The target was a HEPN domain protein from Methanomicrobiales.

Target sequence: MGDQSVITALLRKSHQRLDAARILCTEGHHEDAINRAYYAMYLAALALLHRKGVEIKSHAGLISAVGSLYVKTGELPPEHGRALNLIEELREEVDYTICREIMREEVVSIITKAMDFVMCAELICAEDYTNESPSSH

Starting binder sequence: MSREERRRRARRRYEKAAEKVMEKSDKVKKALDSGASNEEISKALNELEKAFRRLVREKKKEAAA

The predicted pose of the binder on its target:
Amino acid sequence: MGDQSVITALLRKSHQRLDAARILCTEGHHEDAINRAYYAMYLAALALLHRKGVEIKSHAGLISAVGSLYVKTGELPPEHGRALNLIEELREEVDYTICREIMREEVVSIITKAMDFVMCAELICAEDYTNESPSSH
Amino acid sequence: MSREERRRRARRRYEKAAEKVMEKSDKVKKALDSGASNEEISKALNELEKAFRRLVREKKKEAAA
Repeated sequence: MGDQSVITALLRKSHQRLDAARILCTEGHHEDAINRAYYAMYLAALALLHRKGVEIKSHAGLISAVGSLYVKTGELPPEHGRALNLIEELREEVDYTICREIMREEVVSIITKAMDFVMCAELICAEDYTNESPSSH
Repeated sequence: MSREERRRRARRRYEKAAEKVMEKSDKVKKALDSGASNEEISKALNELEKAFRRLVREKKKEAAA
């Protein structure tokens, strides 16, 4: 198990990125909003990996580790692993493609998926607080 | 009230919070589909985030029960 204070800090920073994504979206800064939404998911994924004692230095390695350690085990619904991968691919695409227009509907969908991912990660990490003491019978 | 009944009530509160997250998520989708303003979309997203935070709080309370 990883350090709970580190996990808490990562999830707090993840929420800060979600807040930024929402603000950027309302101001029409769609590419920046996608970037912030991805980094919210990235930080939550780091918390998930830290919970299992894993350190990852690359985006591809992080996505792969979430897949193997959480999606294949059934702890994380497959849709969240897909969302993490698809949103990273989009983030890369918008960095390299001048002509890609990002519609508001796409940005809001991405932010919602990021919120859902972060929520799921936070619930999984919260299970470490749910270790039941031996109960009286 | 028994310890077991306390845990069951905490579980029900957690489940209600999960239902609220689904409700607020649906409101975001409906706002998009209806062509709502950026202000209305931002409000719906904020409500969804608040529902999410409540869900986490209720999970932590259930764990402490």

All structures and outcomes described here were computed, and none was measured experimentally.

## Mutant 1: position 49

When the binder was edited from glutamate 49 to valine, it was predicted to bind less strongly. Glu49, in helix 2, had rested against target Met115, near the like-charged target Asp19. Valine removed that charge, but the mutant could not be placed reliably on the target, leaving the loss unexplained. The starting design remained the incumbent.

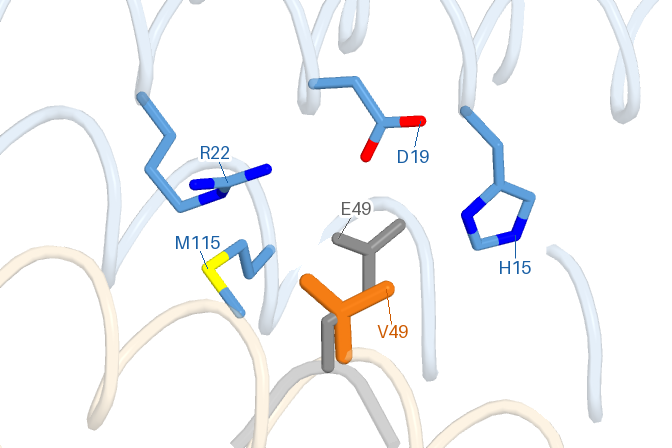
Glutamate 49 (gray) to valine (orange), with target His15, Asp19, Arg22 and Met115 in blue. Throughout, dashed lines are the polar contacts of just the one model drawn; the text counts only contacts that most of the models share.

## Mutant 2: positions 7, 46, 52 and 56

In our computational screen, arginine 7 to tyrosine, asparagine 46 to glutamate, phenylalanine 52 to tyrosine and valine 56 to asparagine were together predicted to weaken binding. Binder Arg7 had made no stable contact and Asn46 had grazed target Arg22, while Phe52 had lain against target Met119, and Val56 against target Glu122 and Leu123. Greater polarity at the last two sites may have hurt, but no dependable binding mode emerged. The edits were discarded.

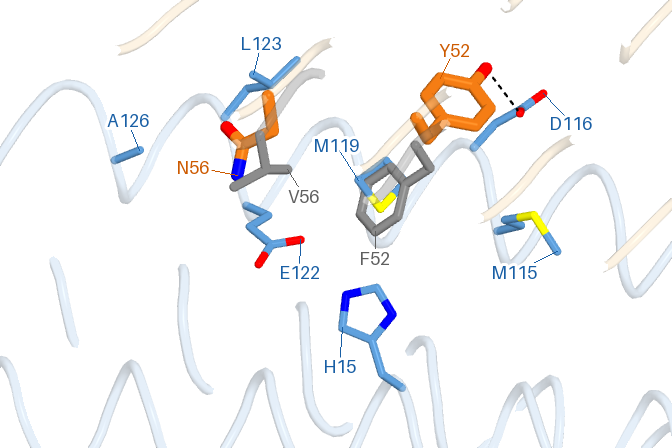
Phenylalanine 52 to tyrosine and valine 56 to asparagine, with target residues including Met119, Glu122 and Leu123.

## Mutant 3: position 50

The lysine 50 to glutamate mutant showed better predicted binding and became the incumbent. Neither side chain at this helix 2 position touched the target consistently, and binder Leu45 lost its contact with target Ile111, so the contacts did not explain the gain.

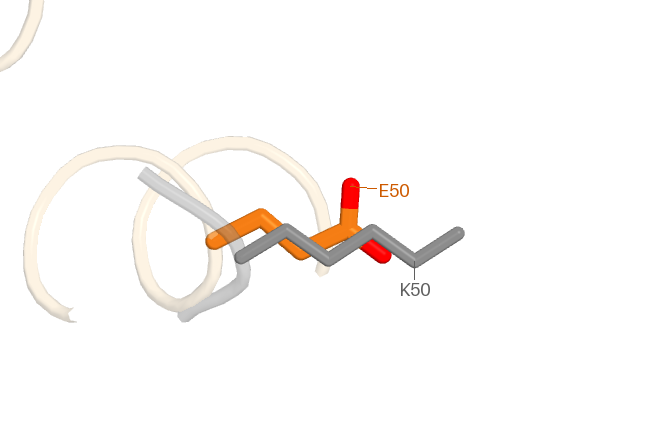
Lysine 50 to glutamate, with no target residue near enough to be drawn.

## Mutant 4: position 38

Bearing the asparagine 38 to leucine edit, the binder was predicted to bind far less strongly. Asn38, early in helix 2, had hydrogen-bonded to target Arg104 and to the backbone of target Thr26. A leucine side chain can form neither bond, which probably explains why no reliable complex was obtained. The incumbent was kept.

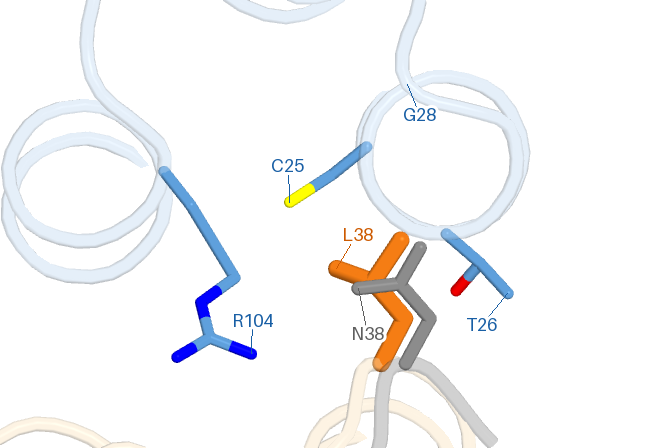
Asparagine 38 to leucine, with target Cys25, Thr26, Gly28 and Arg104.

## Mutant 5: position 32

When edited from leucine 32 to alanine, the binder was expected to bind more strongly. In helix 1, Leu32 had touched target Glu105 and Val108, whereas alanine reached only Val108. Binder Asn38 gained packing with target Thr26, and binder Asn46 and Glu49 engaged target Arg22, although binder Ser42 lost a hydrogen bond to target Thr26. The smaller side chain may have let helix 2 settle differently. The edit was carried forward.

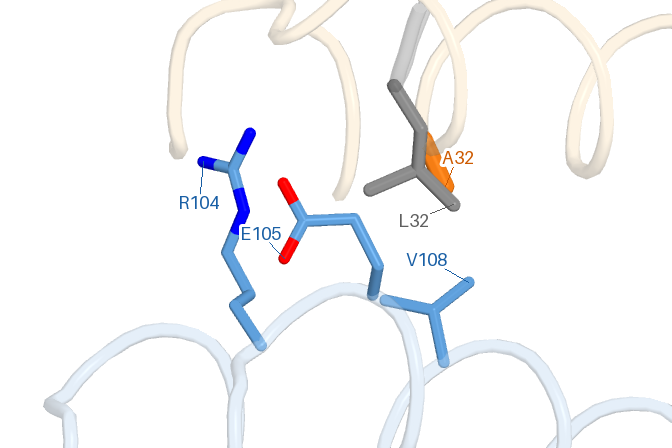
Leucine 32 to alanine, with target Arg104, Glu105 and Val108.

## Mutant 6: position 63

In the screen, alanine 63 to valine was predicted to strengthen binding greatly. Near the end of helix 2, Ala63 had touched target Thr130; valine lay against target Glu127 instead. Binder Phe52 also gained contact with target Glu122, while Asn46 lost its hydrogen bond to target Arg22. The larger, branched side chain plausibly seated this end of the binder better against the target helix. This mutant became the incumbent.

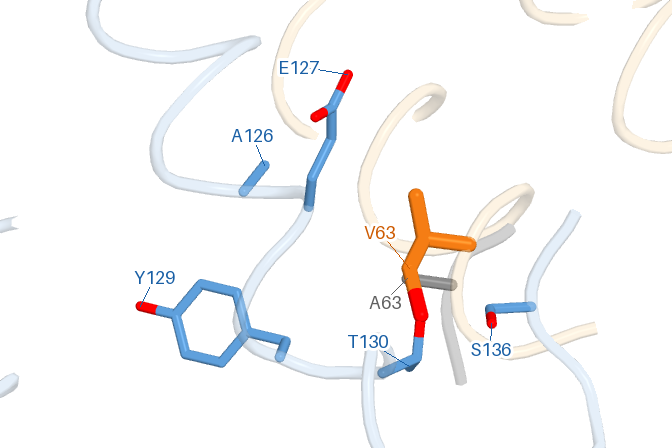
Alanine 63 to valine, with target residues including Ala126, Glu127 and Thr130.

## Mutant 7: position 59

The lysine 59 to valine mutant showed far poorer predicted binding and was dropped. Lys59, in helix 2, had leaned on target Leu123. Lysine's long hydrocarbon stem can cover a nonpolar neighbour that valine may be too short to reach, although the mutant's placement was too uncertain to confirm this.

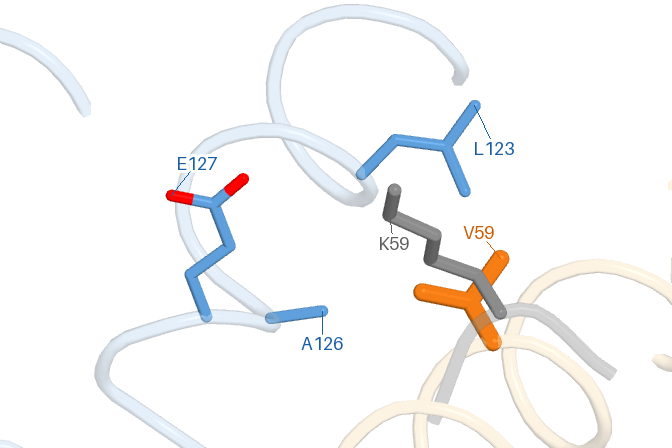
Lysine 59 to valine, with target Leu123, Ala126 and Glu127.

## Mutant 8: positions 28 and 42

Bearing valine 28 to glutamine and serine 42 to asparagine, the binder was predicted to bind much less strongly. Val28, in helix 1, had only brushed target Val108 and Thr112, as had Ser42, in helix 2, target Thr26. Larger polar side chains may have crowded these sites, but without a trustworthy complex or separate mutants, neither edit could be blamed. The incumbent stood.

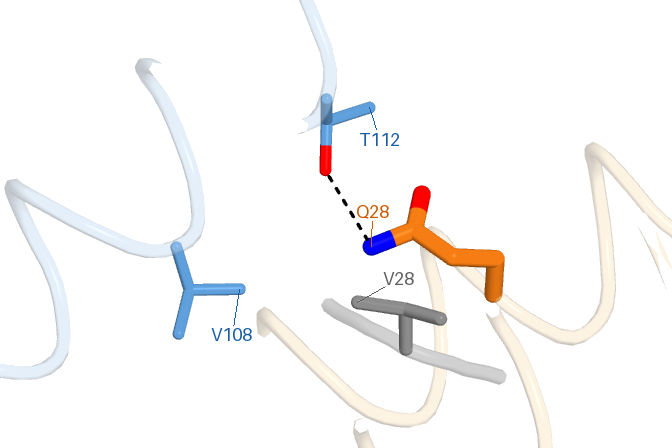
Valine 28 to glutamine, with target Val108 and Thr112.

## Mutant 9: positions 55 and 63

When edited by leucine 55 to glutamate and valine 63 to threonine, the binder was expected to bind far less strongly. Leu55, in helix 2, had covered target Met119 and Leu123, whereas glutamate scarcely reached Leu123. Position 63 shifted from target Glu127 to Thr130, binder Val21 lost target Met119, and binder Phe52 changed partners. A charge beside a hydrophobic patch was a likely cost, though the edits were not tested separately. Neither was kept.

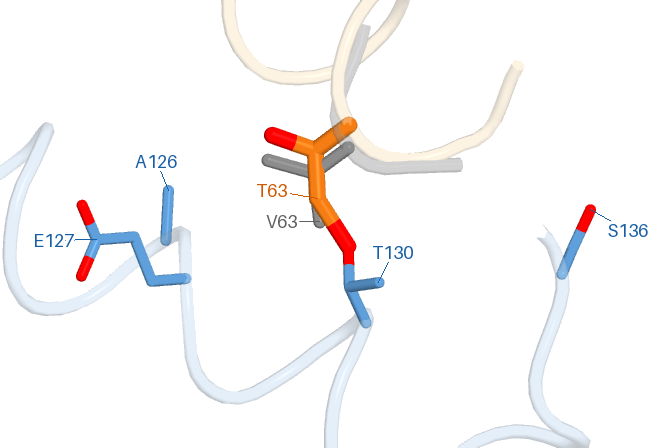
Valine 63 to threonine, with target Ala126, Glu127, Thr130 and Ser136.

## Mutant 10: positions 46 and 49

In our screen, asparagine 46 to leucine with glutamate 49 to histidine was predicted to strengthen binding. Leu46 lay along target Arg22, which asparagine had only grazed. His49 gave up a salt bridge that glutamate had by then formed with that arginine, but kept a hydrogen bond to target His15, added one to target Asp19, and nestled against target His15, Leu18 and Met115. Replacing repulsion from Asp19 with a hydrogen bond may have helped, as may new contacts by binder Ser42 and Leu45. Both edits entered the incumbent.

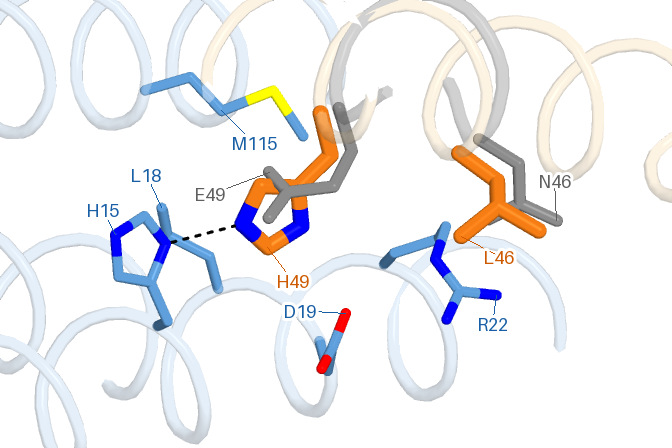
Glutamate 49 to histidine and asparagine 46 to leucine, with target His15, Leu18, Asp19, Arg22 and Met115.

## Mutant 11: position 53

The arginine 53 to lysine mutant showed essentially unchanged predicted binding. Both long, positively charged side chains reached from helix 2 to rest on target His15, consistent with a conservative exchange. The incumbent retained arginine.

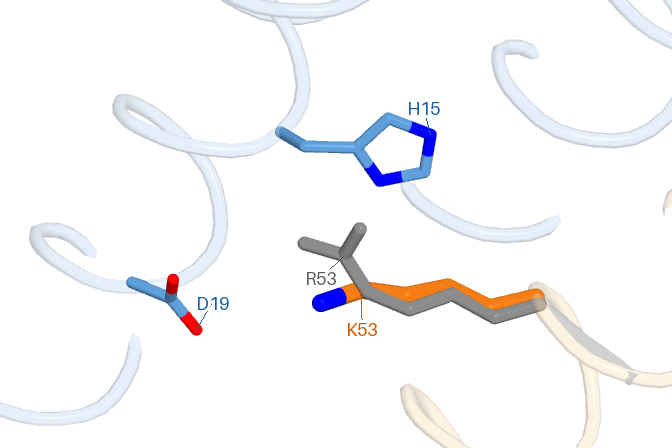
Arginine 53 to lysine, with target His15 and Asp19.

## Mutant 12: positions 25, 42, 48 and 52

Bearing serine 25 to lysine, serine 42 to aspartate, leucine 48 to methionine and phenylalanine 52 to serine, the binder was predicted to bind more strongly. In helix 1, Ser25 had hardly reached target Thr112; lysine packed against it and formed a salt bridge with target Asp116. Asp42 replaced serine's hydrogen bond to target Arg22 with a salt bridge and still touched target Thr26.

Met48 kept leucine's contact with target Met115 and added Thr112. Ser52 retained target Met119 but lost Met115 and Asp116, while binder Val21 regained Met119. Complementary charges may have contributed, but no single edit could be credited. All four were carried forward.

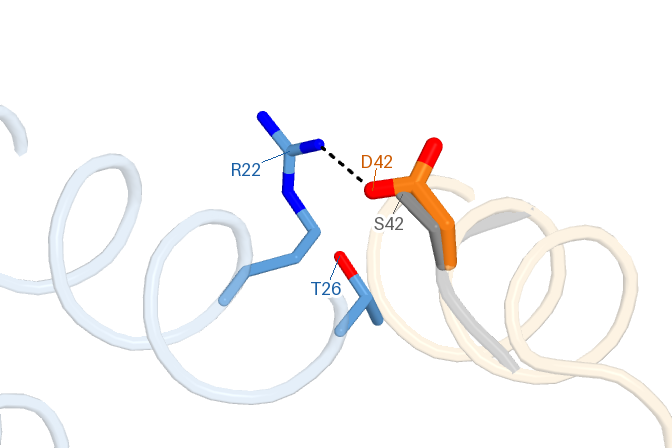
Serine 42 to aspartate, with target Arg22 and Thr26.

## Mutant 13: positions 38, 45, 48 and 59

When edited by asparagine 38 to histidine, leucine 45 to threonine, methionine 48 to leucine and lysine 59 to tryptophan, the binder was expected to bind far less strongly. Besides the hydrogen bonds of Asn38 and the packing of Met48, the incumbent had Leu45 against target Arg22, Ile111 and Met115, and Lys59 across target Leu123 and Ala126, salt-bridged to Glu127. Losing nonpolar bulk at 45 or charge at 59 could have been costly, but no credible arrangement was found. The edits were discarded.

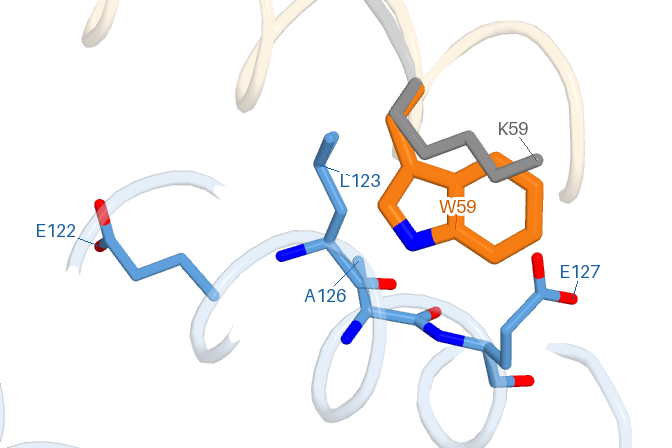
Lysine 59 to tryptophan, overlaid on the earlier design's pose, with target Glu122, Leu123, Ala126 and Glu127.

## Mutant 14: positions 25 and 46

In the screen, lysine 25 to arginine with leucine 46 to lysine was predicted to leave binding about the same. Arg25 kept the salt bridge to target Asp116 but lost lysine's packing there and on target Thr112. Lys46 still lay against target Arg22 despite their like charges. The preserved bridge and packing apparently sufficed, and the incumbent was unchanged.

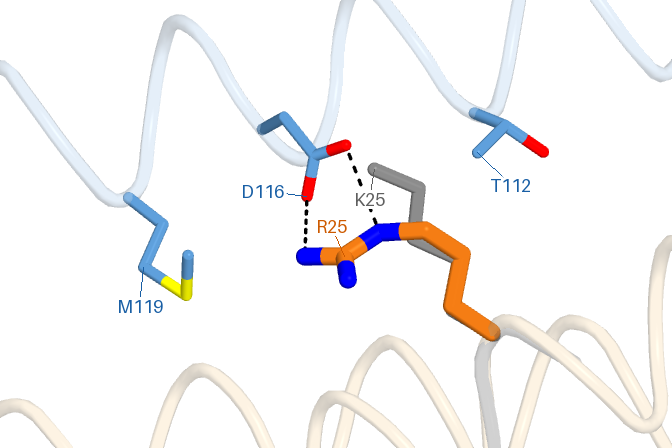
Lysine 25 to arginine, with target Thr112, Asp116 and Met119.

## Mutant 15: position 42

The aspartate 42 to serine mutant showed much the same predicted binding. Serine exchanged the salt bridge with target Arg22 for a hydrogen bond and still touched target Thr26. This reversion suggested that Asp42 was not essential to the gain in mutant 12, although it stayed in the incumbent.

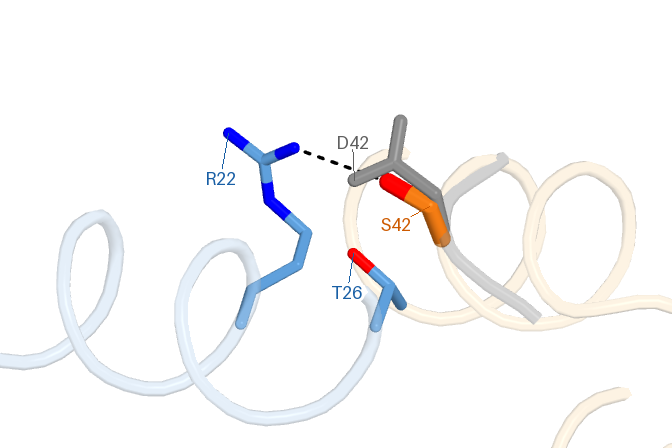
Aspartate 42 to serine, with target Arg22 and Thr26.

## Mutant 16: position 38

Bearing asparagine 38 to histidine alone, the binder was predicted to bind with about unchanged strength. Histidine lost the bond to the backbone of target Thr26 but kept one to target Arg104, while binder Asp42 gained a hydrogen bond to Thr26. Set against leucine in mutant 4, this suggested that hydrogen bonding mattered here, and that this edit alone did not account for mutant 13. Asparagine was retained.

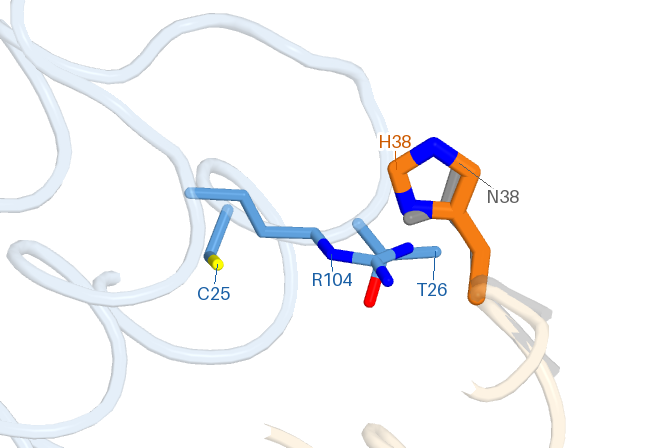
Asparagine 38 to histidine, with target Cys25, Thr26 and Arg104.

## Mutant 17: position 53

When edited from arginine 53 to tyrosine, the binder was expected to bind about as strongly. Tyrosine rested on target His15 as arginine had, although binder Val56 lost contact with target Leu123. Positive charge therefore seemed dispensable at position 53. The incumbent stood.

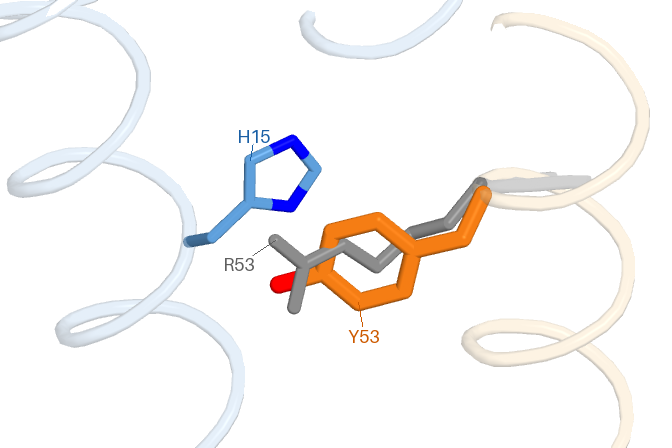
Arginine 53 to tyrosine, with target His15.

## Mutant 18: positions 35, 37, 48 and 49

In our screen, glycine 35 to tryptophan, serine 37 to tyrosine, methionine 48 to asparagine and histidine 49 to arginine were together predicted to weaken binding greatly. Gly35 and Ser37, in the binder's loop, had only skimmed target Arg104. Bulky rings may have distorted that turn, while the other edits may have disrupted packing on target Met115 and hydrogen bonds to target His15 and Asp19. No well-defined complex emerged to distinguish these causes, and the edits were dropped.

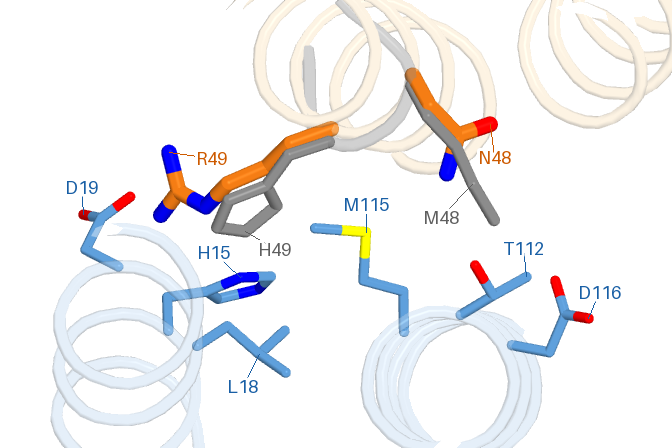
Histidine 49 to arginine and methionine 48 to asparagine, overlaid on the earlier design's pose, with target residues including His15, Asp19, Thr112 and Met115.

## The resulting binder

The best design was mutant 12, which also carried the edits of mutants 3, 5, 6 and 10. It was predicted to bind far more strongly than the starting design, through a confidently modelled interface.

Final binder sequence: MSREERRRRARRRYEKAAEKVMEKKDKVKKAADSGASNEEIDKALLEMHEASRRLVREKKKEVAA

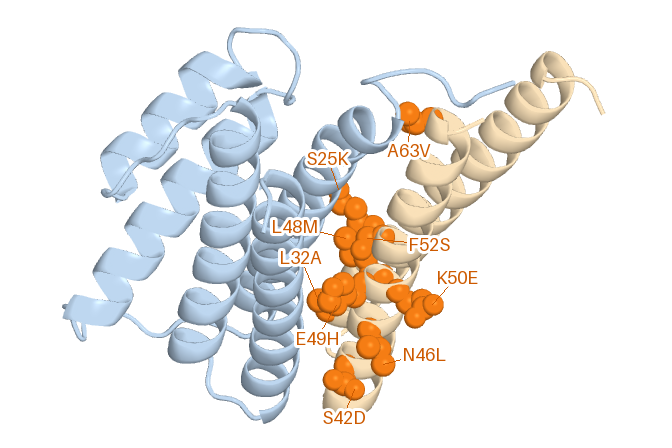
The whole final complex, with the target in pale blue, the binder in pale orange and side chains differing from the start as orange spheres.

The predictions favored a binder whose helix 2 laid nonpolar side chains along target Ile111, Met115, Met119 and Leu123, using Leu45, Met48, Leu55 and Val56. Valine at 63, against target Glu127, gave the one large gain from a single edit. A small alanine at 32 was also favored, as was glutamate at 50, for reasons the contacts did not reveal.

Around this core, the predictions favored matched polar partners: a hydrogen-bonding asparagine or histidine at 38 for target Arg104, and a long lysine at 59 spanning target Leu123 and Glu127. Histidine at 49 for target His15 and Asp19, and a positive residue at 25 for target Asp116, were supported only in combination with other edits. Position 42 accepted serine or aspartate, and position 53 arginine, lysine or tyrosine.

The predictions disfavored leucine at 38 and valine at 49 or 59. On the less direct evidence of combined edits, they also argued against a negative charge at 55, small polar residues at 45, 48 or 56, larger amides at 28 and 42, and bulky aromatics in the loop.